# Shaping a minibinder against a WxL domain-containing protein

The starting design is a 75-residue minibinder that lays its first helix and fourth strand along neighbouring strands of its target, a WxL domain-containing protein from an Armatimonadota bacterium.

Target sequence: MKRFLLAAAVLLALGSGPAAAQAVNPDATINVIGAALTIAVNAQDLTFPDVTLDGTDQSVIGTASPTFTLTDATGTGNGWNVTVQSADFDDGGGNVIPASGFTYTAQLGNIVTVAGNAPPTETGNAGSLDVGFQSLTAAVNEGMGSYTWQPNAAQFGLVVPAETVAGTYTAMMTVTIASGP

Starting design: SLEEQAKANAEAMIAFLSDFDEVELEAYENEDGDYVVIITAYKYDEDGKEIVRAYEFIFKEDKDGNYSTTLSLLR

In silico complex, binder last:
Amino acid sequence: MKRFLLAAAVLLALGSGPAAAQAVNPDATINVIGAALTIAVNAQDLTFPDVTLDGTDQSVIGTASPTFTLTDATGTGNGWNVTVQSADFDDGGGNVIPASGFTYTAQLGNIVTVAGNAPPTETGNAGSLDVGFQSLTAAVNEGMGSYTWQPNAAQFGLVVPAETVAGTYTAMMTVTIASGP
Amino acid sequence: SLEEQAKANAEAMIAFLSDFDEVELEAYENEDGDYVVIITAYKYDEDGKEIVRAYEFIFKEDKDGNYSTTLSLLR
């Protein structure tokens, strides 16, 4: 029957002479528990200027953009990535502005470290939001903490075709954070 | 677990919605076994007009235990 009552550390407060001095060597212990990989956004939409139809295809660029908060509290150091994609703009009445004309250019936004180690990097690729792009990459052992990212609004372009029906159009943008660079 | 990821993410998102008067939360598992959270926030402007923001979060776990979270802004 093994019963180890390890109370030996409490016996060391003896002050009898130099030869009787005993070291007390308690450990300091902390358990660090991993949590989640999270994404949040403020209430700012990606916005474009109004377009007045003139019988031609018109191109506009973004005027305001949201701010995201990205948090890796997992404790894994696996890295992470963010991708951005968009559906067609629609007016809710069957009319669309195609996401194939919803583009991005190599214009970097702003990344602020709230707390943590090396921040993610923003990729300045050009392309189309109908297929999406990987906008942020945190390498292995980087991006461990909390960071804000505001995409550059001018990165985003939209072609409004000449045949667009007048109305108010919105698109569902999809932003995905995933483990791994 | 997906439920733990979803709870943590919902708490992070709700912290940004403090300017709203009311926040509603719906959670369910979809056909693919993903965990879905819908957060709907309400506030009223100076004229009493209702302003609504809706957010969809889809939480996935792959076969290796890796998590992803997809945020969509609903209207």

All structures and binding changes described here are computed predictions, not experimental observations.

The binder's fourth strand pairs with the target's 175–179 segment through the backbones of Tyr67, Thr69 and Leu71. From the helix, Gln5 and Asn9 hydrogen-bond to the backbone of target Leu37 and Ile39, while Met13 and Phe16 cover target Ala40. On the third strand, Arg53 forms a salt bridge with target Asp45. Residues belong to the binder unless marked as the target's.

## The pairing strand and the helix beside it

Round 1 puts isoleucine in place of Ser72 and arginine in place of Leu74. Ser72 rests on target Met172 and hydrogen-bonds to target Thr174; Leu74 only grazes that methionine. Predicted affinity is essentially unchanged, and the starting design stays. Ile72 loses the hydrogen bond, but Leu73 gains packing and a backbone bond to target Met173, which may compensate.

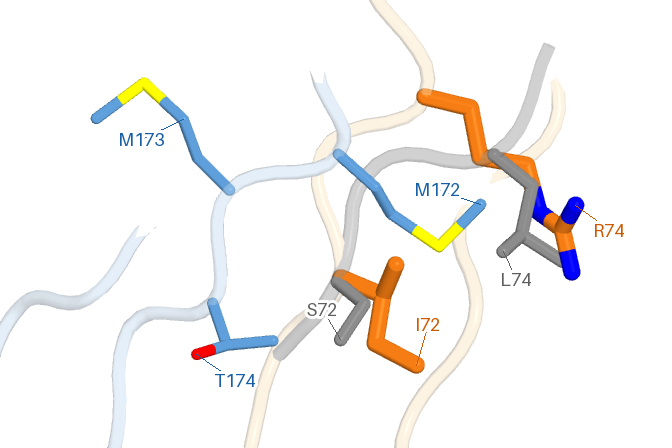
Isoleucine in place of Ser72 and arginine in place of Leu74, with old side chains gray, new ones orange, and target Met172, Met173 and Thr174 blue. Dashes in these pictures mark polar contacts in a single prediction; the description keeps to bonds found in a majority of the models.

Round 2 tries serine in place of Ala12, which brushes target Thr38 and Ala40, and threonine in place of Ser68, which lies against target Ala178. The modelled interface deteriorates, and both swaps are dropped. The contacts stay the same and do not explain the loss.

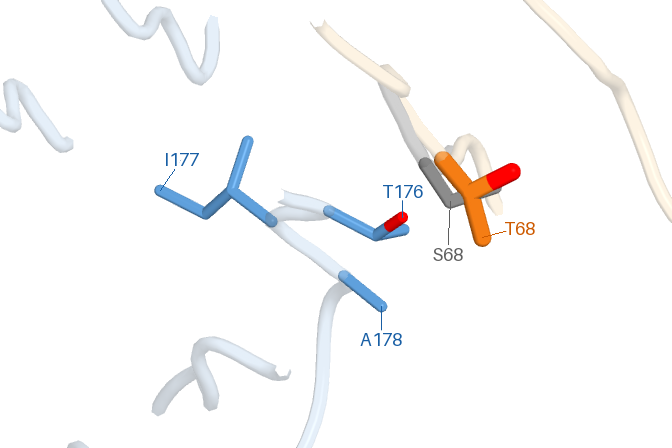
Threonine in place of Ser68, beside target Thr176, Ile177 and Ala178.

Round 3 brings alanine in place of Phe16, which presses on target Ala40 and target Thr69, and valine in place of Ile51, which has no lasting target contact. Predicted affinity increases, making this the best design so far. Ala16 only skims target Ala40, Val41 and Asn42, and Val51 remains uninvolved. The ring may have crowded the interface, although neither swap is tested alone.

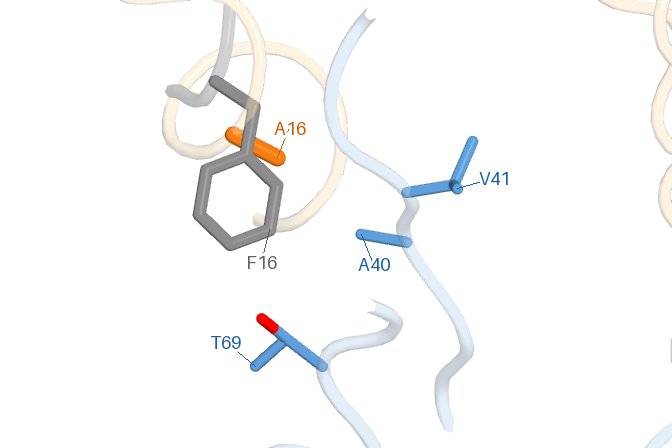
Alanine in place of Phe16, near the target's Ala40, Val41 and Thr69.

Round 4 sets arginine in place of Met13, which covers target Ala40 and Val41, and tyrosine in place of Leu73, which lightly touches target Met172 and Met173. The result is expected to be a much weaker binder and is discarded. No reliable bound arrangement emerges, so there are no contacts to interpret; one or both larger side chains may fit poorly.

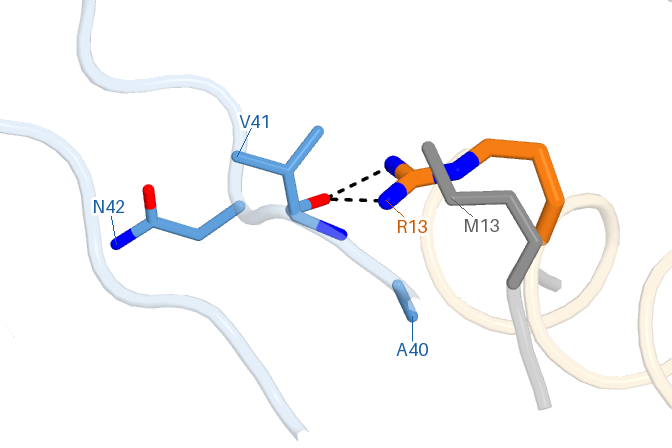
Arginine in place of Met13, with target Ala40, Val41 and Asn42.

Round 5 has glutamine in place of Met13, over target Ala40 and Val41, and asparagine in place of Thr69, whose side chain meets target Ile39. The pair is predicted to be tolerated, without gain, and is not kept. Gln13 hydrogen-bonds to the backbone of target Val41, while Asn69 keeps its strand pairing but shifts its packing to target Ile177. A gain and a loss may cancel.

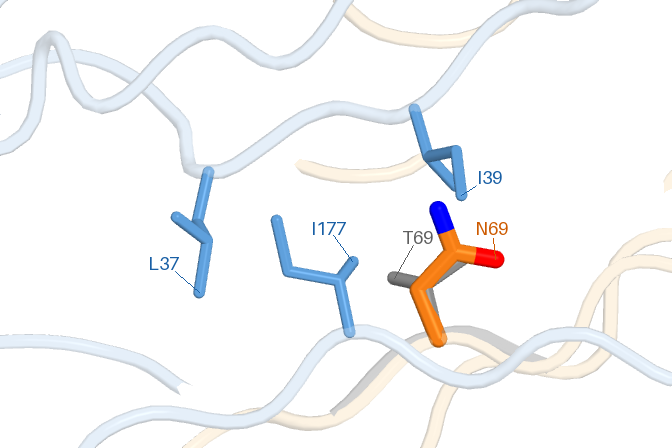
Asparagine in place of Thr69, near target Leu37, Ile39 and Ile177.

Round 6 again uses glutamine in place of Met13, now with lysine in place of Leu73, the residue loosely touching target Met172 and Met173. The modelled interface improves, and both swaps join Ala16 and Val51 in the best design so far. Gln13 again bonds to the backbone of target Val41, and Lys73 forms a salt bridge with target Asp45. Leu71 also reaches target Phe68, while Arg75 leaves target Thr170. The new polar pairings plausibly supply the gain.

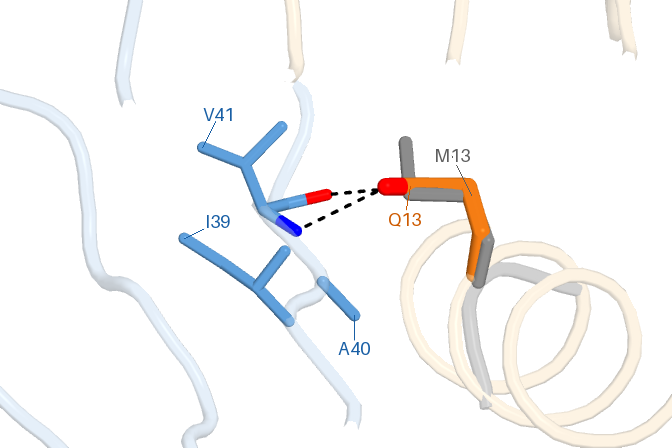
Glutamine in place of Met13, beside target Ile39, Ala40 and Val41.

## The hydrophobic centre and its borders

Round 7 introduces glutamate in place of Gln5, which touches target Ala36 and bonds to the backbone of target Leu37, and histidine in place of Thr69, which sits on target Ile39. The combination is expected to reduce affinity and is set aside. Glu5 loses the hydrogen bond, having no amide to donate one, and His69 packs against target Ile177 instead. Tyr67 and Thr70 also lose hydrogen bonds to the target, suggesting that the ring unsettles the strand.

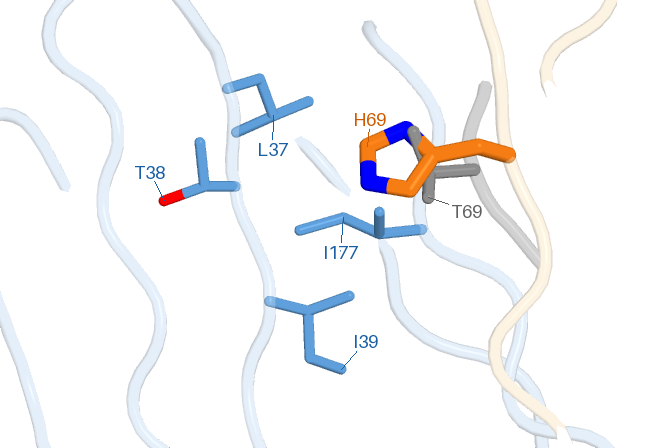
Histidine in place of Thr69, with target Leu37, Thr38, Ile39 and Ile177.

Round 8 puts phenylalanine in place of both Leu71, nestled among target Ile39, Val41 and Phe68, and Lys73, the partner of target Asp45. Predicted affinity decreases, so neither is retained. Phe71 trades packing on target Ile39 for target Val175, and Phe73 meets target Val41 but cannot form the salt bridge. The neighbouring rings may compete for space.

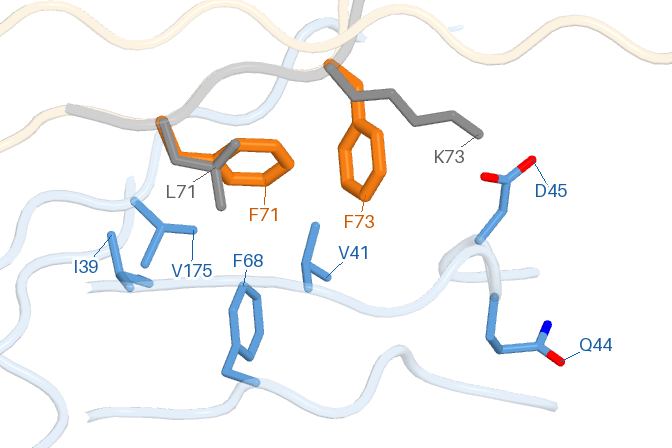
Phenylalanine in place of Leu71 and Lys73, among target Ile39, Val41, Gln44, Asp45, Phe68 and Val175.

Round 9 tests isoleucine in place of Thr69, on target Ile39, and asparagine in place of Ser72, on target Met172. The modelled interface is about as good as before, and the swaps are not adopted. Ile69, branched like threonine, adds packing on target Thr38 and Ile177, and Asn72 bonds to target Thr174. Packing lost by Gln5 and Thr70 may offset these gains.

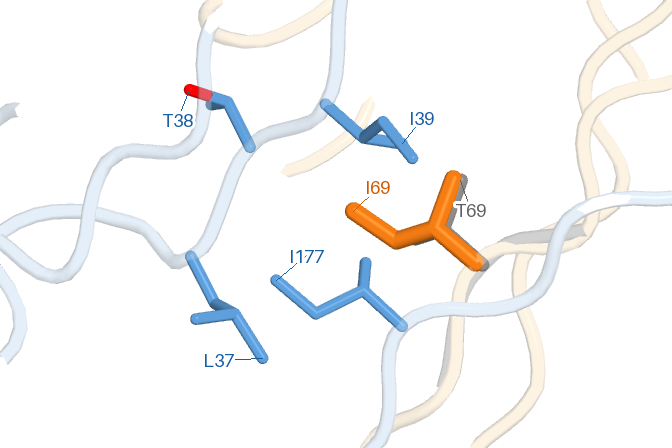
Isoleucine in place of Thr69, near target Leu37, Thr38, Ile39 and Ile177.

Round 10 has asparagine in place of Tyr55, which leans on target Val41, and isoleucine in place of Leu74, which grazes target Met172. Predicted affinity holds level, leaving the best design so far unchanged. Both new residues touch those partners only faintly, while Arg53 and Lys73 gain packing on target Ala43 and Asp45, respectively. The tyrosine ring appears dispensable here.

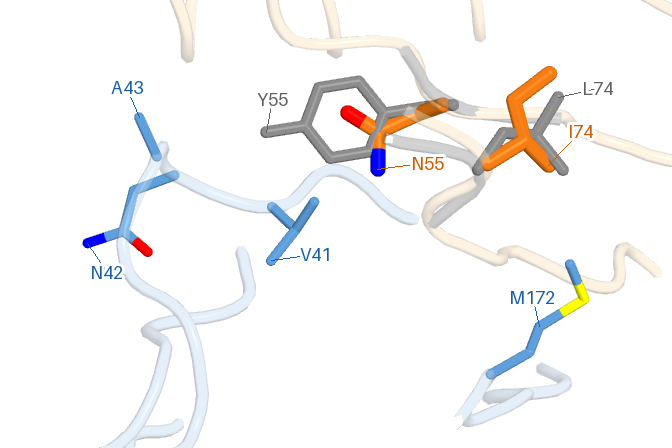
Asparagine in place of Tyr55 and isoleucine in place of Leu74, with target Val41, Asn42, Ala43 and Met172.

Round 11 tries serine in place of Ala16, which skims target residues 40–42, and methionine in place of Thr69, on target Ile39. The pair is predicted to be severely damaging and is dropped. Ser16 makes only light contact, while Met69 keeps the backbone pairing and spreads across target Leu37, Ile39 and Ile177. These contacts do not account for so large a loss.

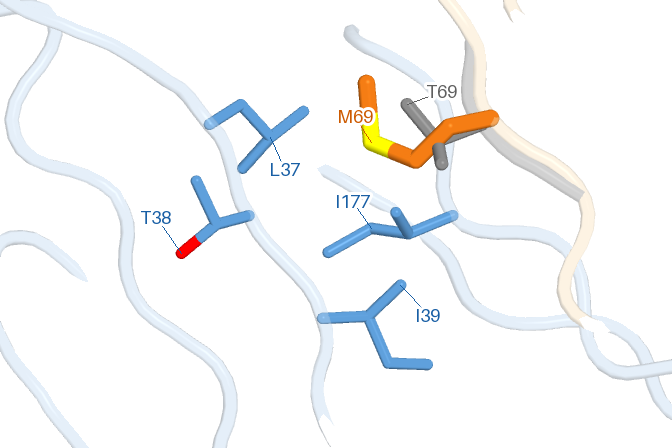
Methionine in place of Thr69, beside target Leu37, Thr38, Ile39 and Ile177.

Round 12 brings phenylalanine in place of Thr69 and tryptophan in place of Leu71. Both old residues touch target Ile39, and their backbones pair with target Ile177 and Val175, respectively. The modelled interface deteriorates sharply, and the variant is discarded. The binder sits differently: Phe69 now pairs with target Val175, and Trp71 packs without a backbone bond. The rings are probably too bulky for the original strand alignment.

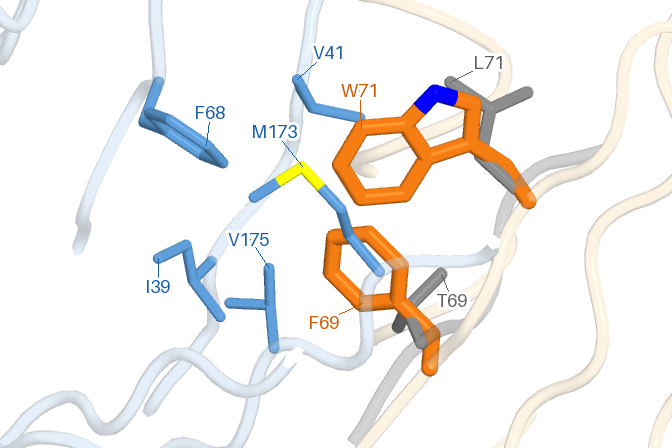
Tryptophan in place of Leu71 and phenylalanine in place of Thr69, with the old binder laid onto the new pose beside target Ile39, Val41, Phe68, Met173 and Val175.

## The helix face and the edge near target Asp45

Round 13 sets glutamate in place of Asn9, which touches target Thr38 and bonds to the backbone of target Ile39, and aspartate in place of Ser68, on target Ala178. This design is expected to be a weaker binder and is not kept. Both positions retain their contacts, but Tyr67 loses its pairing with target Ser179, and Gln5 and Leu71 leave target Ala36 and Phe68. Placing acids against this uncharged surface may cost hydration with little return.

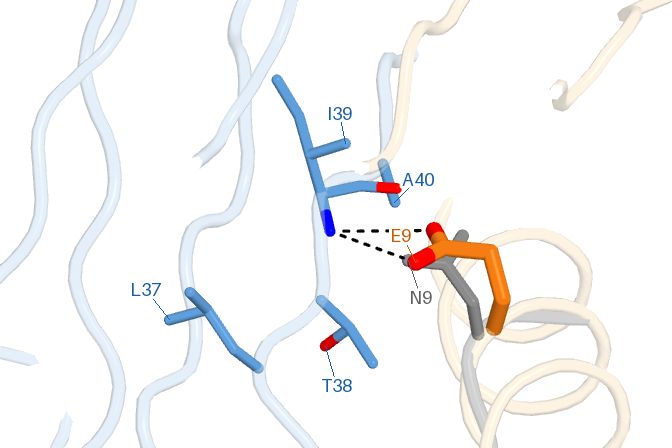
Glutamate in place of Asn9, along target Leu37, Thr38, Ile39 and Ala40.

Round 14 uses tyrosine in place of Gln13, which bonds to the backbone of target Val41, and leucine in place of Tyr55, which rests on the same valine. Predicted affinity decreases steeply, and the swaps are rejected. The binder cannot be placed with confidence. Since position 55 accepted asparagine and the Arg13 variant fared similarly to this one, bulk at 13 is the likelier, though unproven, cause.

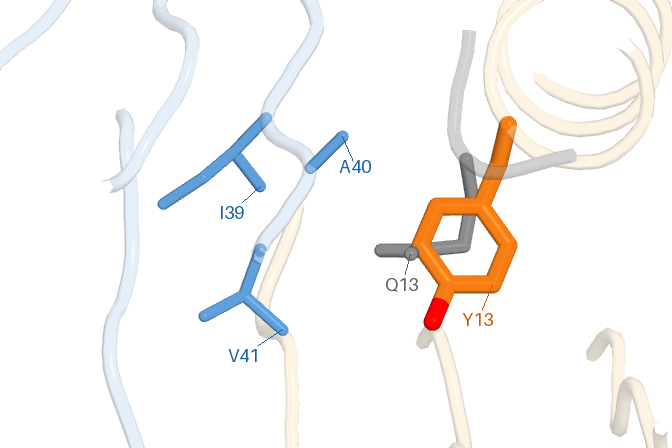
Tyrosine in place of Gln13, with target Ile39, Ala40 and Val41.

Round 15 restores methionine in place of Gln13 and puts phenylalanine in place of Lys73, exchanging the polar partners of target Val41 and Asp45. The change is predicted to be tolerated but brings no advantage, so Gln13 and Lys73 stay. Met13 covers target Ala40 and Val41, while Phe73 packs against target Val41, Phe68 and Met173 and pairs with that methionine's backbone. With leucine at 71, these contacts can apparently stand in for the polar ones.

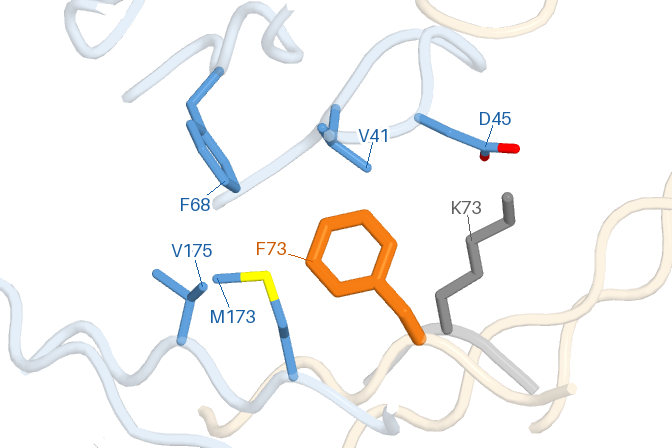
Phenylalanine in place of Lys73, among target Val41, Asp45, Phe68, Met173 and Val175.

Round 16 introduces leucine in place of Phe20, a loop residue on target Ala43, and glutamate in place of Lys73, which bridges to target Asp45. The swaps are expected to reduce affinity and are left behind. Leu20 makes no lasting contact, and Glu73 puts a negative charge near the aspartate. Lost packing and repulsion could both contribute.

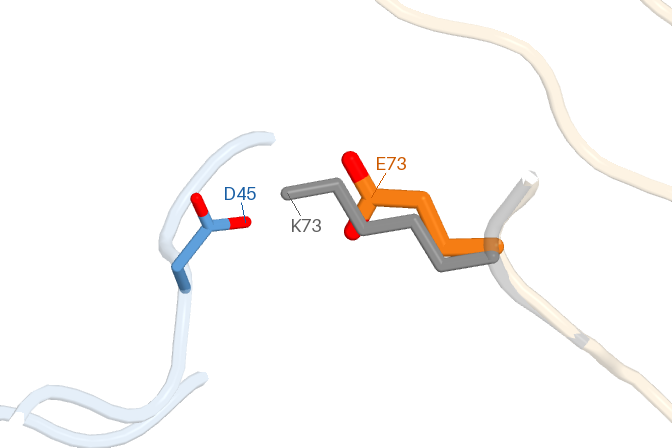
Glutamate in place of Lys73, near target Asp45.

Round 17 tests valine in place of Asn9, bonded to the backbone of target Ile39, and alanine in place of Lys73, paired with target Asp45. The modelled interface deteriorates, and neither is carried forward. Val9 still touches target Thr38 but loses the hydrogen bond, and Ala73 scarcely reaches the target. Polar contacts seem to have been removed without compensating packing.

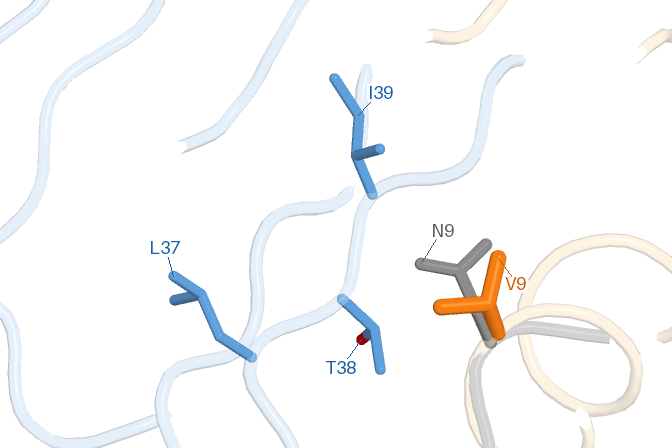
Valine in place of Asn9, beside target Leu37, Thr38 and Ile39.

Round 18 has isoleucine in place of Gln5, bonded to the backbone of target Leu37, and aspartate in place of Ala8, which brushes target Ala36 and Thr38. Predicted affinity hardly moves, and the swaps are not adopted. Both new residues lie against target Ala36. The lost hydrogen bond is either minor or offset by the added packing.

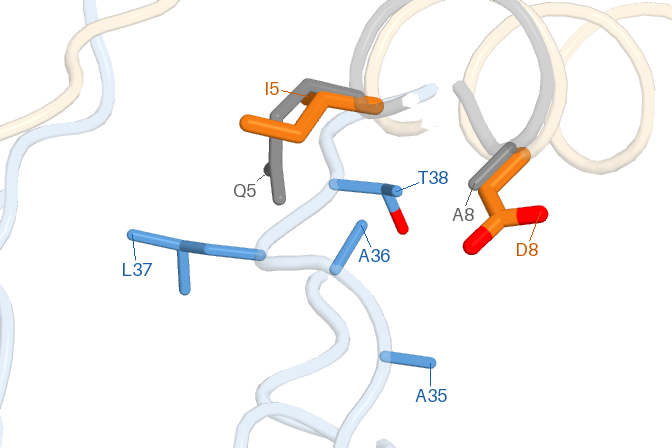
Isoleucine in place of Gln5 and aspartate in place of Ala8, with target Ala35, Ala36, Leu37 and Thr38.

## The whole interface

The best design overall comes from round 6 and carries Gln13, Ala16, Val51 and Lys73. Its interface is modelled with confidence, and it is expected to be a stronger binder than the starting design.

Final design: SLEEQAKANAEAQIAALSDFDEVELEAYENEDGDYVVIITAYKYDEDGKEVVRAYEFIFKEDKDGNYSTTLSKLR

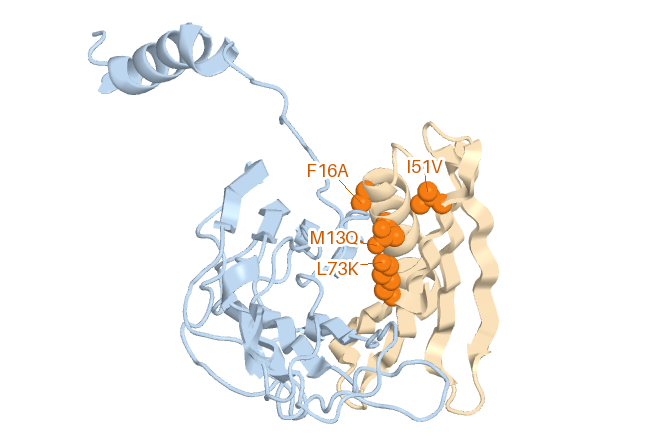
The final complex, with the target pale blue, the binder pale orange and the side chains that differ from the start as orange spheres.

Because the swaps came in pairs, preferences at single positions are inferences. The predictions favor a strand paired with the target through positions 67, 69 and 71, with leucine at 71 against target Ile39, Val41 and Phe68. Position 69 suits a compact side chain: threonine, isoleucine or asparagine. On the helix, they favor asparagine at 9 and glutamine at 13 to bond with the target's backbone, and a small alanine at 16. At 73 they favor lysine facing target Asp45, although Phe73 together with Met13 does about as well. Ser68 and Phe20 are best retained, while positions 5, 55, 72 and 74 allow some variation.

The predictions argue against histidine, methionine or phenylalanine at 69, aromatic rings at 71, and arginine or tyrosine at 13. They also disfavor acids at 9 and 68 together, a negative charge beside target Asp45, and giving up the polar contacts at 9 and 73 with nothing to replace them.